Client: My target is a nuclear transport factor 2 family protein from Actinomycetes, possibly just one domain of it: MSLVDSVRDAEVARSTAMAAGDLDALADLLHEDLRYGHASGLWDTKAEYLAKLAGGTLVYPAMTSTETGVLEADGLVLLWVEVDAEVITPAGQRHMHNASLTVWDVQGERPRMVAHQPTVLA

The starting binder is a nanobody: QVQLVESGGGLVQAGGSLRLSCAASGYTDSLKYVGWFRQAPGKEREGVAAMTLKGGLKLYADSVKGRFTISRDKGKNTVYLQMDSLKPEDTATYYCAAHDSRYKGGLYSHWGQGTQVTVSS

Modelled complex:
């Protein structure tokens, strides 16, 4: 039972919740102080991010997250992932391919993502 | 089939209040969350508020936070939108919609017909 393995499981759960539109499951994986960066340069709080998903202006019907690096440091796990996702907006469906840093608070009973920063990959 | 019916719209003076209802009928067991949307003429439809049916998580657009409250009556299969401190810019057709776990993605698969809310200055 490692904190890193718990975060790996949490990232799979997050990708699954995103693809299923399971907002309750997603909320349980997000820290109350979350800062969620988007490739556009916008930053959302937990409430803002969840409201966008619930509003249907940003939907992820498929999402695959592949680990590219990991670091455990003093109550945090930093997990680097490469994300392939399908994204639906009112304008249509498109493919998304990003490298993301995710930062997970592991001081509680379960990991909670506290920060997300993506970079678009070509 | 799932049917959603909105009610409670109308004309109100700025600063006033309205309560919208969204009654769900049919096969509702797979519904996961209900959202309220609005669309003013010439504008894109926007999400206003949403509520998860299992966990009770409530979410609001910034433009209505602190003024609008989403709630449900579990026994009546009804979701409400209490709209307080209404402004002329809240004038729109309001729709309720539901996410059904039988459909892929986080898309809203069921929509009501809409109810008009008009806020006069």
């Amino acid at each position: 039972m490692s904190l890193v393995d718990s975060v790996r499981d949490a990232e799979v759960a997050r990708s699954t919740a995103m693809a299923a539109g399971d907002l309750d499951a997603l909320a349980d994986l997000l820290h109350e102080d979350l800062r969620y960066g988007h490739a556009s340069g916008l930053w959302d709080t937990k409430a803002e991010y969840l409201a966008k998903l619930a509003g249907g202006t940003l939907v992820y019907p498929a999402m695959t997250s592949t680990e590219t690096g990991v670091l455990e440091a003093d109550g945090l796990v930093l997990l680097w992932v490469e994300v392939d996702a399908e994204v639906i907006t009112p304008a249509g469906q498109r493919h998304m391919h990003n490298a993301s840093l995710t930062v997970w608070d592991v001081q509680g009973e379960r990991p909670r993502m506290v920060a997300h920063q993506p970079t678009v990959l070509a | 089939q799932v049917q959603l019916v909105e009610s409670g719209g109308g004309l109100v003076q700025a600063g006033g209040s309205l309560r919208l209802s969204c009654a769900a009928s049919g096969y509702t067991d797979s519904l996961k969350y209900v959202g309220w949307f609005r669309q003013a003429p010439g504008k894109e439809r926007e999400g206003v508020a949403a509520m998860t049916l299992k966990g009770g998580l409530k979410l609001y657009a910034d433009s209505v936070k602190g003024r609008f409250t989403i709630s449900r009556d579990k026994g009546k299969n009804t979701v409400y939108l209490q709209m307080d401190s209404l402004k002329p810019e809240d004038t729109a057709t309001y729709y309720c919609a539901a996410h059904d776990s039988r459909y892929k993605g986080g898309l809203y698969s069921h929509w009501g017909q809409g109810t008009q809310v008009t806020v006069s200055s």

How does it sit?

Consultant: All the structures and binding effects here are computed from models, and none is measured. Numbering runs sequentially along each chain, with no antibody scheme.

The nanobody lies against a largely helical patch. Y33 in CDR1 packs on target L23. In CDR2, T52 contacts target L23 and D24, both T52 and the G55 backbone hydrogen-bond to that aspartate, and L59 rests on target L50 and A51. Framework F37 meets target G55, while framework D62 lies near the like charge of target E48. In CDR3, L107 touches target V59, and Y108 lies against target A54, hydrogen-bonding to its backbone. Each candidate is compared with the template, meaning the best design so far.

Client: Y33 covers target L23, and Y108 holds target A54. Does binding get worse or better with Y33W/Y108I?

Consultant: Much worse, most likely. The model finds no convincing placement for the binder. Isoleucine cannot make tyrosine's hydrogen bond, and tryptophan may crowd the surface, but either could be responsible.

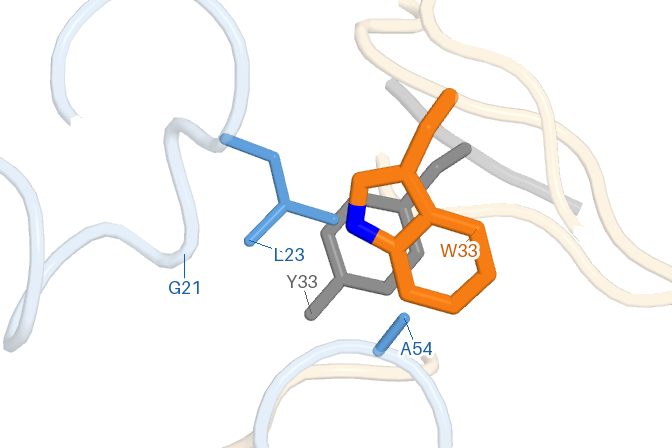
Y33W beside target G21, L23 and A54; in close-ups the old side chain is gray, the new one orange and the target's residues blue. Throughout, dashed lines are the polar contacts of just the one model drawn; only those that persist from model to model count as bonds in the text.

Client: G106 in CDR3 only grazes target G21 and V59. Weaker or stronger with G106P?

Consultant: Stronger, by prediction, so this becomes the template. The proline makes no consistent target contact, and L107 loses its packing on target V59, so contacts don't explain the gain. Replacing flexible glycine with proline may stiffen the loop in a useful shape.

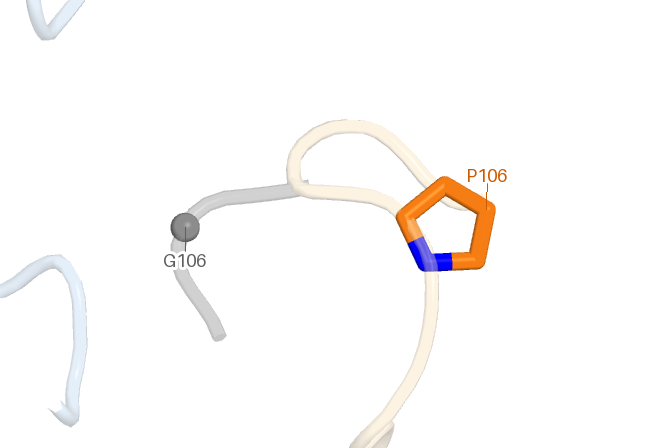
G106P, with the old binder laid onto the new pose and no target residue near enough to draw.

Client: Y33 now also hydrogen-bonds to the backbone of target G21, and L59 sits on target L50 and A51. Before I order Y33F/L59V, does it hurt binding?

Consultant: Yes, predicted binding suffers. F33 still covers target L23 but has no hydroxyl for the G21 bond. V59 keeps leucine's partners, and binder L57 picks up target L50. The missing bond is a plausible cause, though valine's shorter reach could also matter.

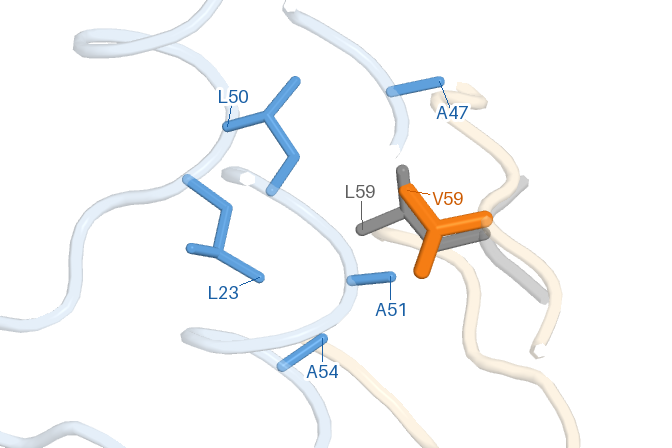
L59V with target L23, A47, L50, A51 and A54.

Client: Y33 engages target G21 and L23, T52 and G55 bond to target D24, and L57 brushes target L23, D24, A27 and L50. Is Y33A/T52A/G55T/L57R worse than the template?

Consultant: Yes, far worse in the prediction, with no reliable binding arrangement. The alanines remove two hydrogen-bonding side chains, and arginine brings charge to a partly nonpolar spot. The blame can't be divided.

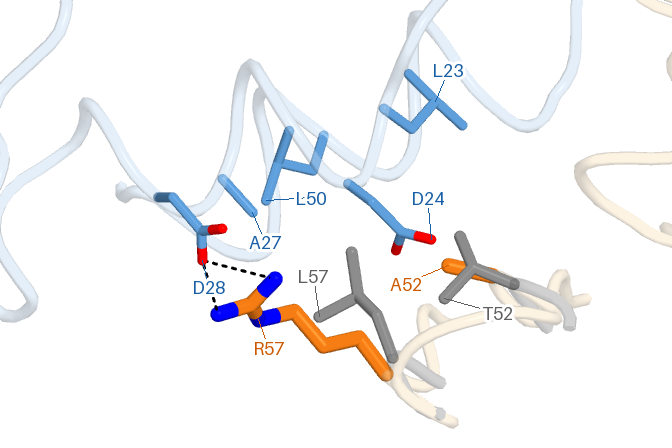
L57R and T52A near target L23, D24, A27, D28 and L50.

Client: In CDR3, H99 hydrogen-bonds to the backbone of target A20, and G105 has no regular partner. Estimate whether H99K/G105N improves, impairs or maintains binding.

Consultant: It likely improves it, and both mutations carry forward. K99 only skims target A20 and G21, and N105 skims target P61 and I88. Such light contacts don't account for the gain or show which mutation earns it.

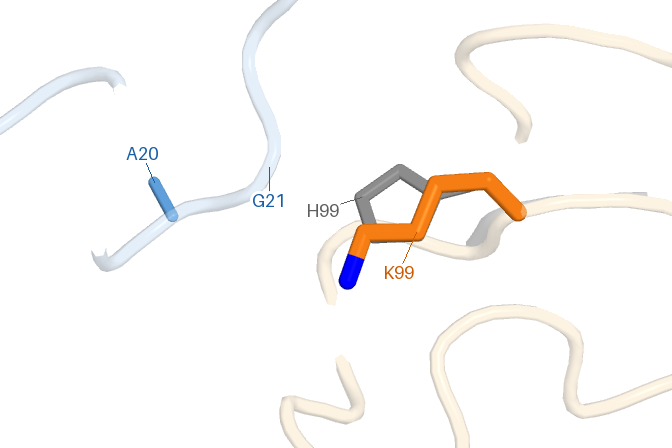
H99K next to target A20 and G21.

Client: L107 is back against target V59 in this template. If we make L107Y, do we lose affinity?

Consultant: Yes, predicted affinity falls sharply, so the template keeps leucine. The tyrosine contacts target G56 as well as V59, which doesn't explain the loss. Perhaps the larger ring sits awkwardly with the binder in its present form.

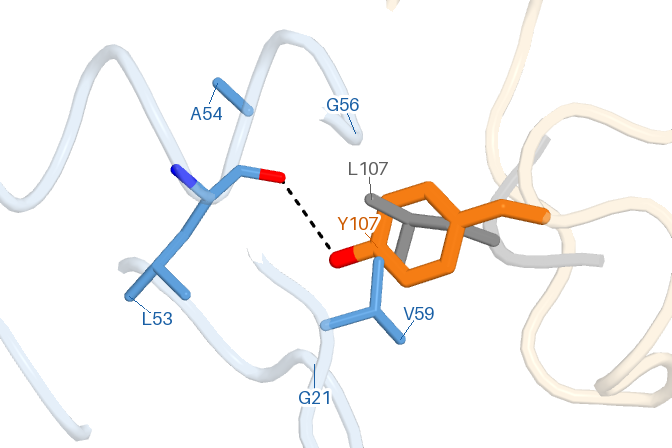
L107Y among target G21, L53, A54, G56 and V59.

Client: L59 lies on target L50 and A51. Can you tell me whether binding gets worse or better with L59D?

Consultant: Far worse, most likely, and the model no longer settles on a pose. This is a single mutation, so the position clearly matters. Aspartate would probably have to shed water against a nonpolar helix face with nothing to offset its charge.

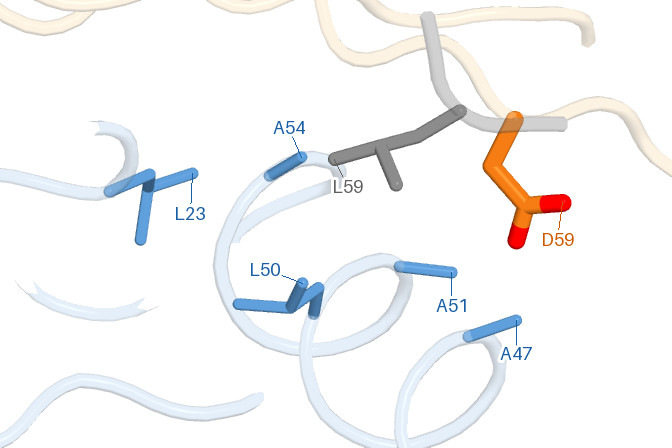
L59D facing target L23, A47, L50, A51 and A54.

Client: Y33 still has target G21 and L23, and L57 lightly touches the area around target A27. Weaker or stronger with Y33D/L57W?

Consultant: Much weaker, as modelled, with no dependable complex. Aspartate is poorly suited to covering a leucine and cannot ordinarily donate a hydrogen bond to a backbone carbonyl. Tryptophan's bulk may add to the trouble.

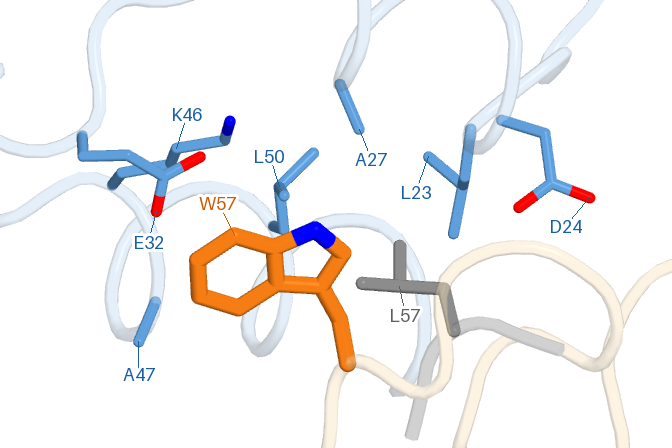
L57W with target L23, D24, A27, E32, K46, A47 and L50.

Client: The binder's G55 backbone bonds to target D24, and K104 in CDR3 just reaches target A19. Before G55R/K104W goes on the order sheet, does it hurt binding?

Consultant: Yes, binding is expected to suffer badly, and no clear pose emerges. Arginine near an aspartate sounds attractive, but the existing bond comes from the backbone, whose shape may depend on glycine. The tryptophan could also contribute.

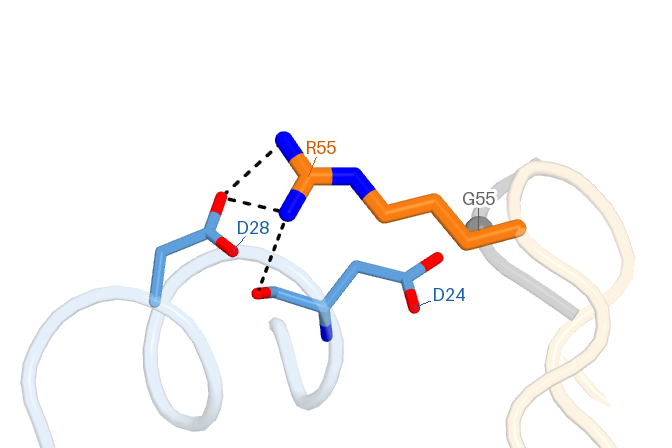
G55R near target D24 and D28.

Client: Y33 bonds to target G21, T52 and G55 bond to target D24, and the binder's G56 grazes that aspartate. Is Y33F/T52A/G55S/G56S worse than the template?

Consultant: Yes, the prediction is far worse, and the placement is uncertain. These substitutions are small, but together they remove two bonding hydroxyls and two glycines, plausibly undoing the hold on target G21 and D24 at once.

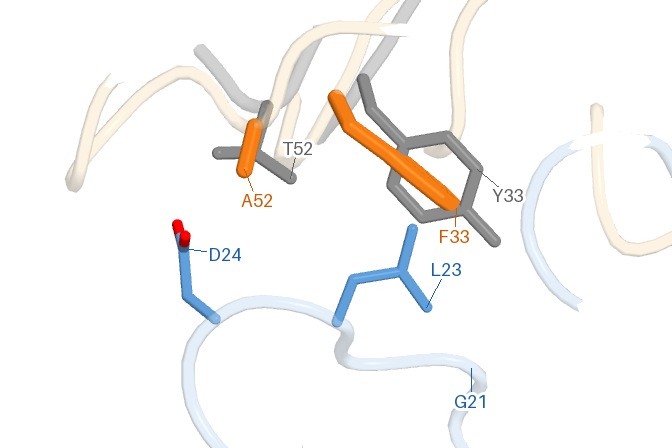
Y33F and T52A beside target G21, L23 and D24.

Client: Y33 has those same contacts with target G21 and L23, while S101 in CDR3 has no lasting ones. What is your estimate for Y33R/S101A?

Consultant: It likely improves binding, and it becomes the template. R33 keeps both the backbone bond to target G21 and the packing on L23. A101 stays off the target, and K99 now rests on target G21. Arginine's long stem and hydrogen-donating tip appear to do both of tyrosine's jobs, though S101A may share the credit.

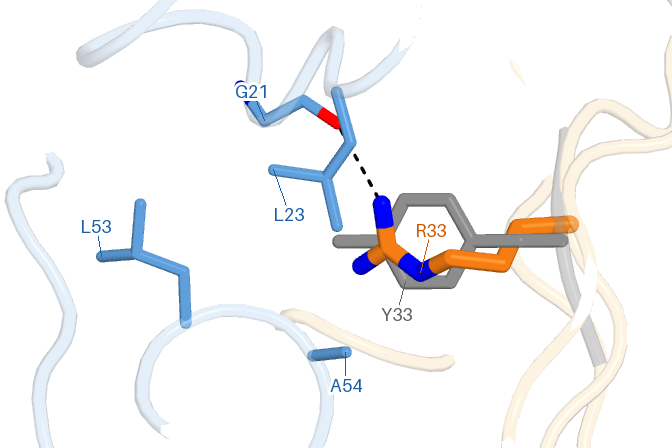
Y33R with target G21, L23, L53 and A54.

Client: T52 and G55 hold target D24. K99 now bonds to the backbone of target A20 and packs on G21, and L107 leans on target G56. Do we lose affinity with T52K/G55R/K99M/L107S?

Consultant: Yes, computed affinity drops steeply, and no trustworthy pose remains. Extra positive charge near target D24 is no rescue here. Long side chains may disrupt the close fit there, while methionine gives up lysine's hydrogen bond and serine offers less packing surface.

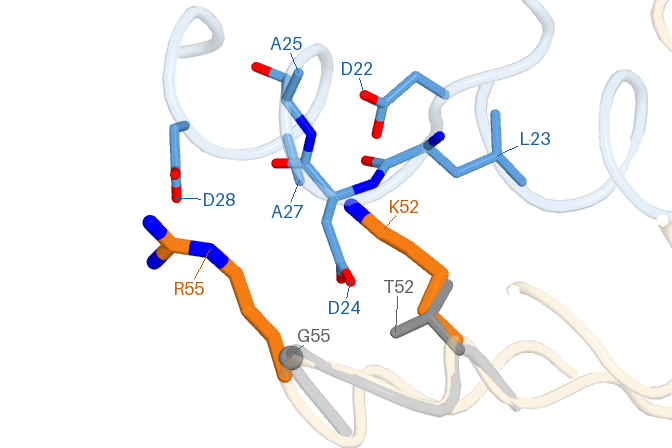
G55R and T52K, with the variant laid onto the earlier design's pose, near target D22, L23, D24, A25, A27 and D28.

Client: K104 has no persistent target contact at this point. Does binding get worse or better with K104N?

Consultant: Most likely neither, so the template stands. N104 brushes target A19 and A20, while K99 loses its contacts with target A20 and G21. Position 104 seems peripheral, and the K99 contacts may be dispensable.

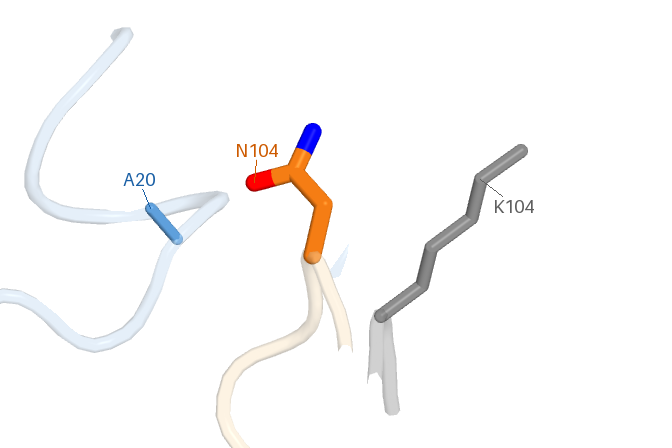
K104N near target A20.

Client: R33 engages target G21 and L23, and the binder's G55 bonds to target D24. Weaker or stronger with R33K/G55S?

Consultant: Predicted to be much weaker, with no settled placement. Lysine keeps the charge but lacks arginine's broad, flat tip, and serine may distort the CDR2 turn. Either could explain it.

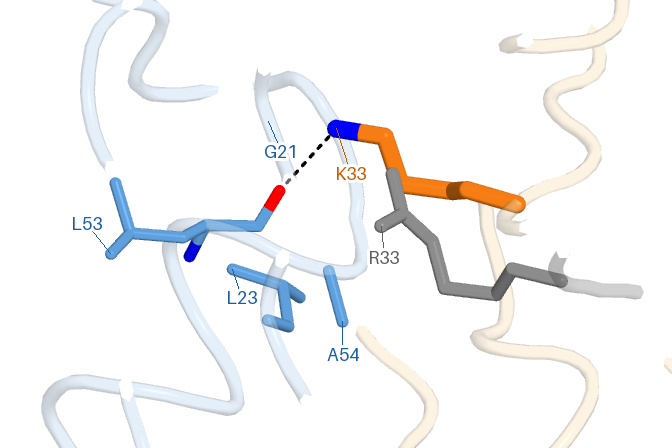
R33K beside target G21, L23, L53 and A54.

Client: G55 has its bond to target D24, and Y108 packs on target A54 and bonds to its backbone. Before I order G55T/Y108F, does it hurt binding?

Consultant: Yes, severely, according to the model, which cannot place the binder with confidence. Phenylalanine keeps the ring but drops the hydroxyl, and branched threonine restricts the backbone far more than glycine. Two separate anchors may be weakened together.

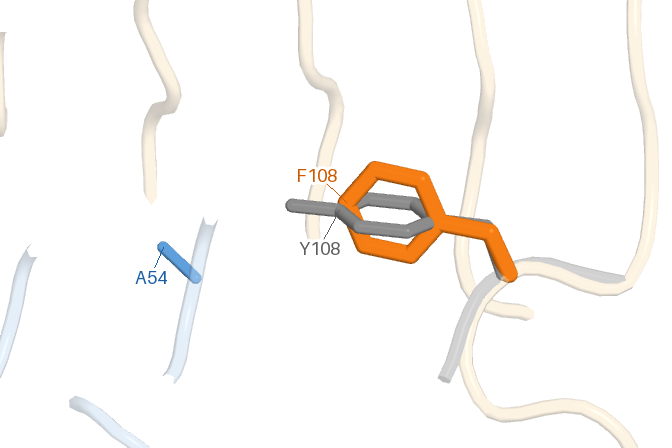
Y108F by target A54, with the variant laid onto the earlier design's pose.

Client: L107 rests on target G56, while D29 and K32 in CDR1 and S109 in CDR3 make no steady contacts. Is D29S/K32R/L107Y/S109H worse than the template?

Consultant: No, it's predicted to be better, and all four carry forward. Y107 now spreads over target V59, P61 and I88. The other three stay clear of the target, and L57 loses a contact with target L23.

L107Y alone fared very poorly earlier, when the ring met target G56 and V59. The accompanying mutations, or the Y33R/S101A adopted since, may let it reach this broader nonpolar patch, so tyrosine can't take sole credit.

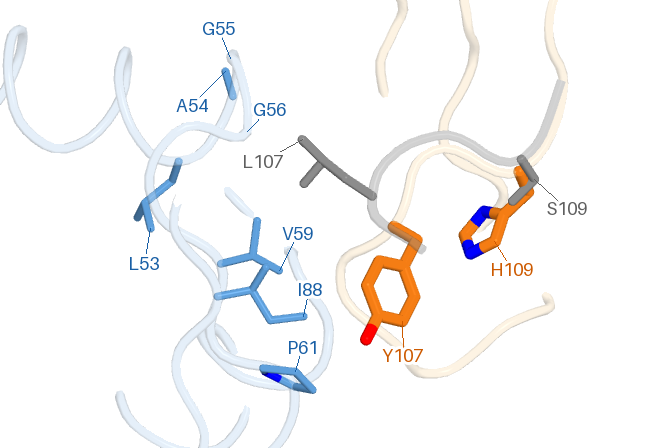
L107Y and S109H with target L53, A54, G55, G56, V59, P61 and I88.

Client: P106 now packs on target A19, V59 and P61, and Y107 on target V59, P61 and I88. Estimate the effect of P106G/Y107R.

Consultant: It likely impairs binding greatly. G106 merely grazes target A19, A20 and G21, and R107 hardly reaches target I88. Losing both rings strips the cover from the nonpolar patch and probably loosens the loop, consistent with the earlier benefit of proline.

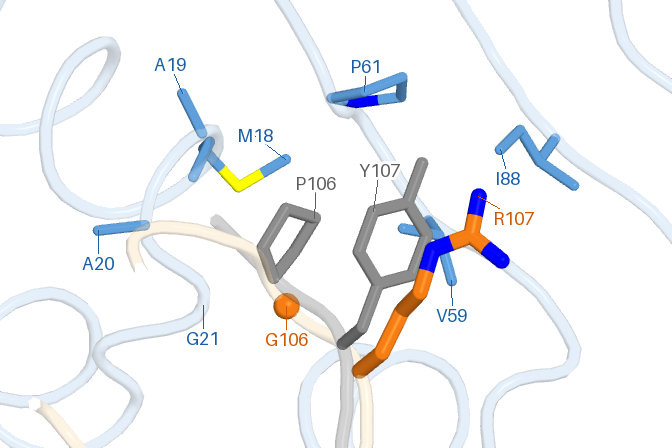
P106G and Y107R near target M18, A19, A20, G21, V59, P61 and I88.

Client: K54 in CDR2 skims target D24, L59 covers target L50 and A51, K99 holds target A20 and G21, and P106 sits on target A19, V59 and P61. Do we lose affinity with K54R/L59P/K99A/P106L?

Consultant: Yes, the expected loss is large, with no credible pose. Proline at 59 could distort the backbone, leucine at 106 gives up rigidity, and alanine at 99 cannot make lysine's bond. Their separate effects are unknown.

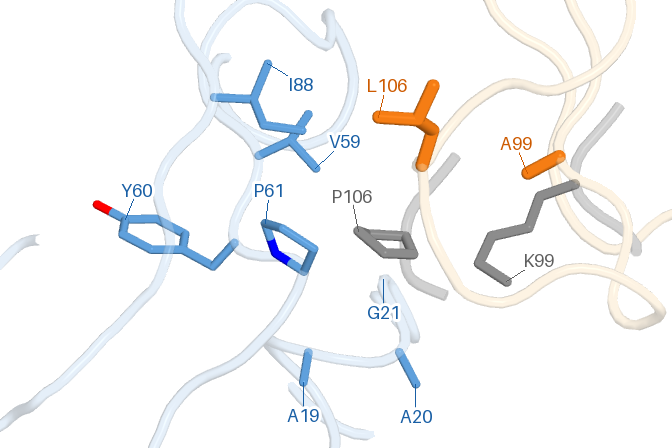
P106L and K99A with target A19, A20, G21, V59, Y60, P61 and I88.

Client: Which design comes out best overall?

Consultant: The one carrying D29S/K32R/Y33R/H99K/S101A/G105N/G106P/L107Y/S109H. Its modelled interface is confident, and it is predicted to bind far better than the start: QVQLVESGGGLVQAGGSLRLSCAASGYTSSLRRVGWFRQAPGKEREGVAAMTLKGGLKLYADSVKGRFTISRDKGKNTVYLQMDSLKPEDTATYYCAAKDARYKNPYYHHWGQGTQVTVSS

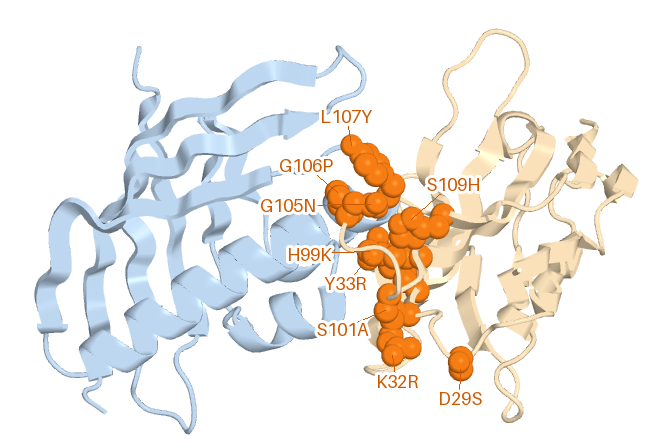
The final complex, with the target pale blue, the binder pale orange and side chains that differ from the start as orange spheres.

Client: So what does this target want from a binder?

Consultant: The predictions favor nonpolar packing fastened by hydrogen bonds, mostly to the target's backbone. Position 33 suits a side chain that covers target L23 and also donates a bond to G21, as arginine and tyrosine do. T52 and G55 hold target D24, and Y108 holds target A54. Every candidate replacing any of those three fares far worse, although always alongside other mutations.

For packing, they favor leucine at 59 on target L50 and A51, with L57 on target A27 and F37 on target G55. In CDR3 they favor proline at 106, and tyrosine at 107 only in a setting where it reaches target V59, P61 and I88. K99 adds a bond to target A20, though that looks less essential.

They argue against negative charge at 59, giving up the rings at 106 and 107 together, dropping the hydrogen-bond donors at 33 and 108, and crowding the CDR2 turn to chase the charge on target D24.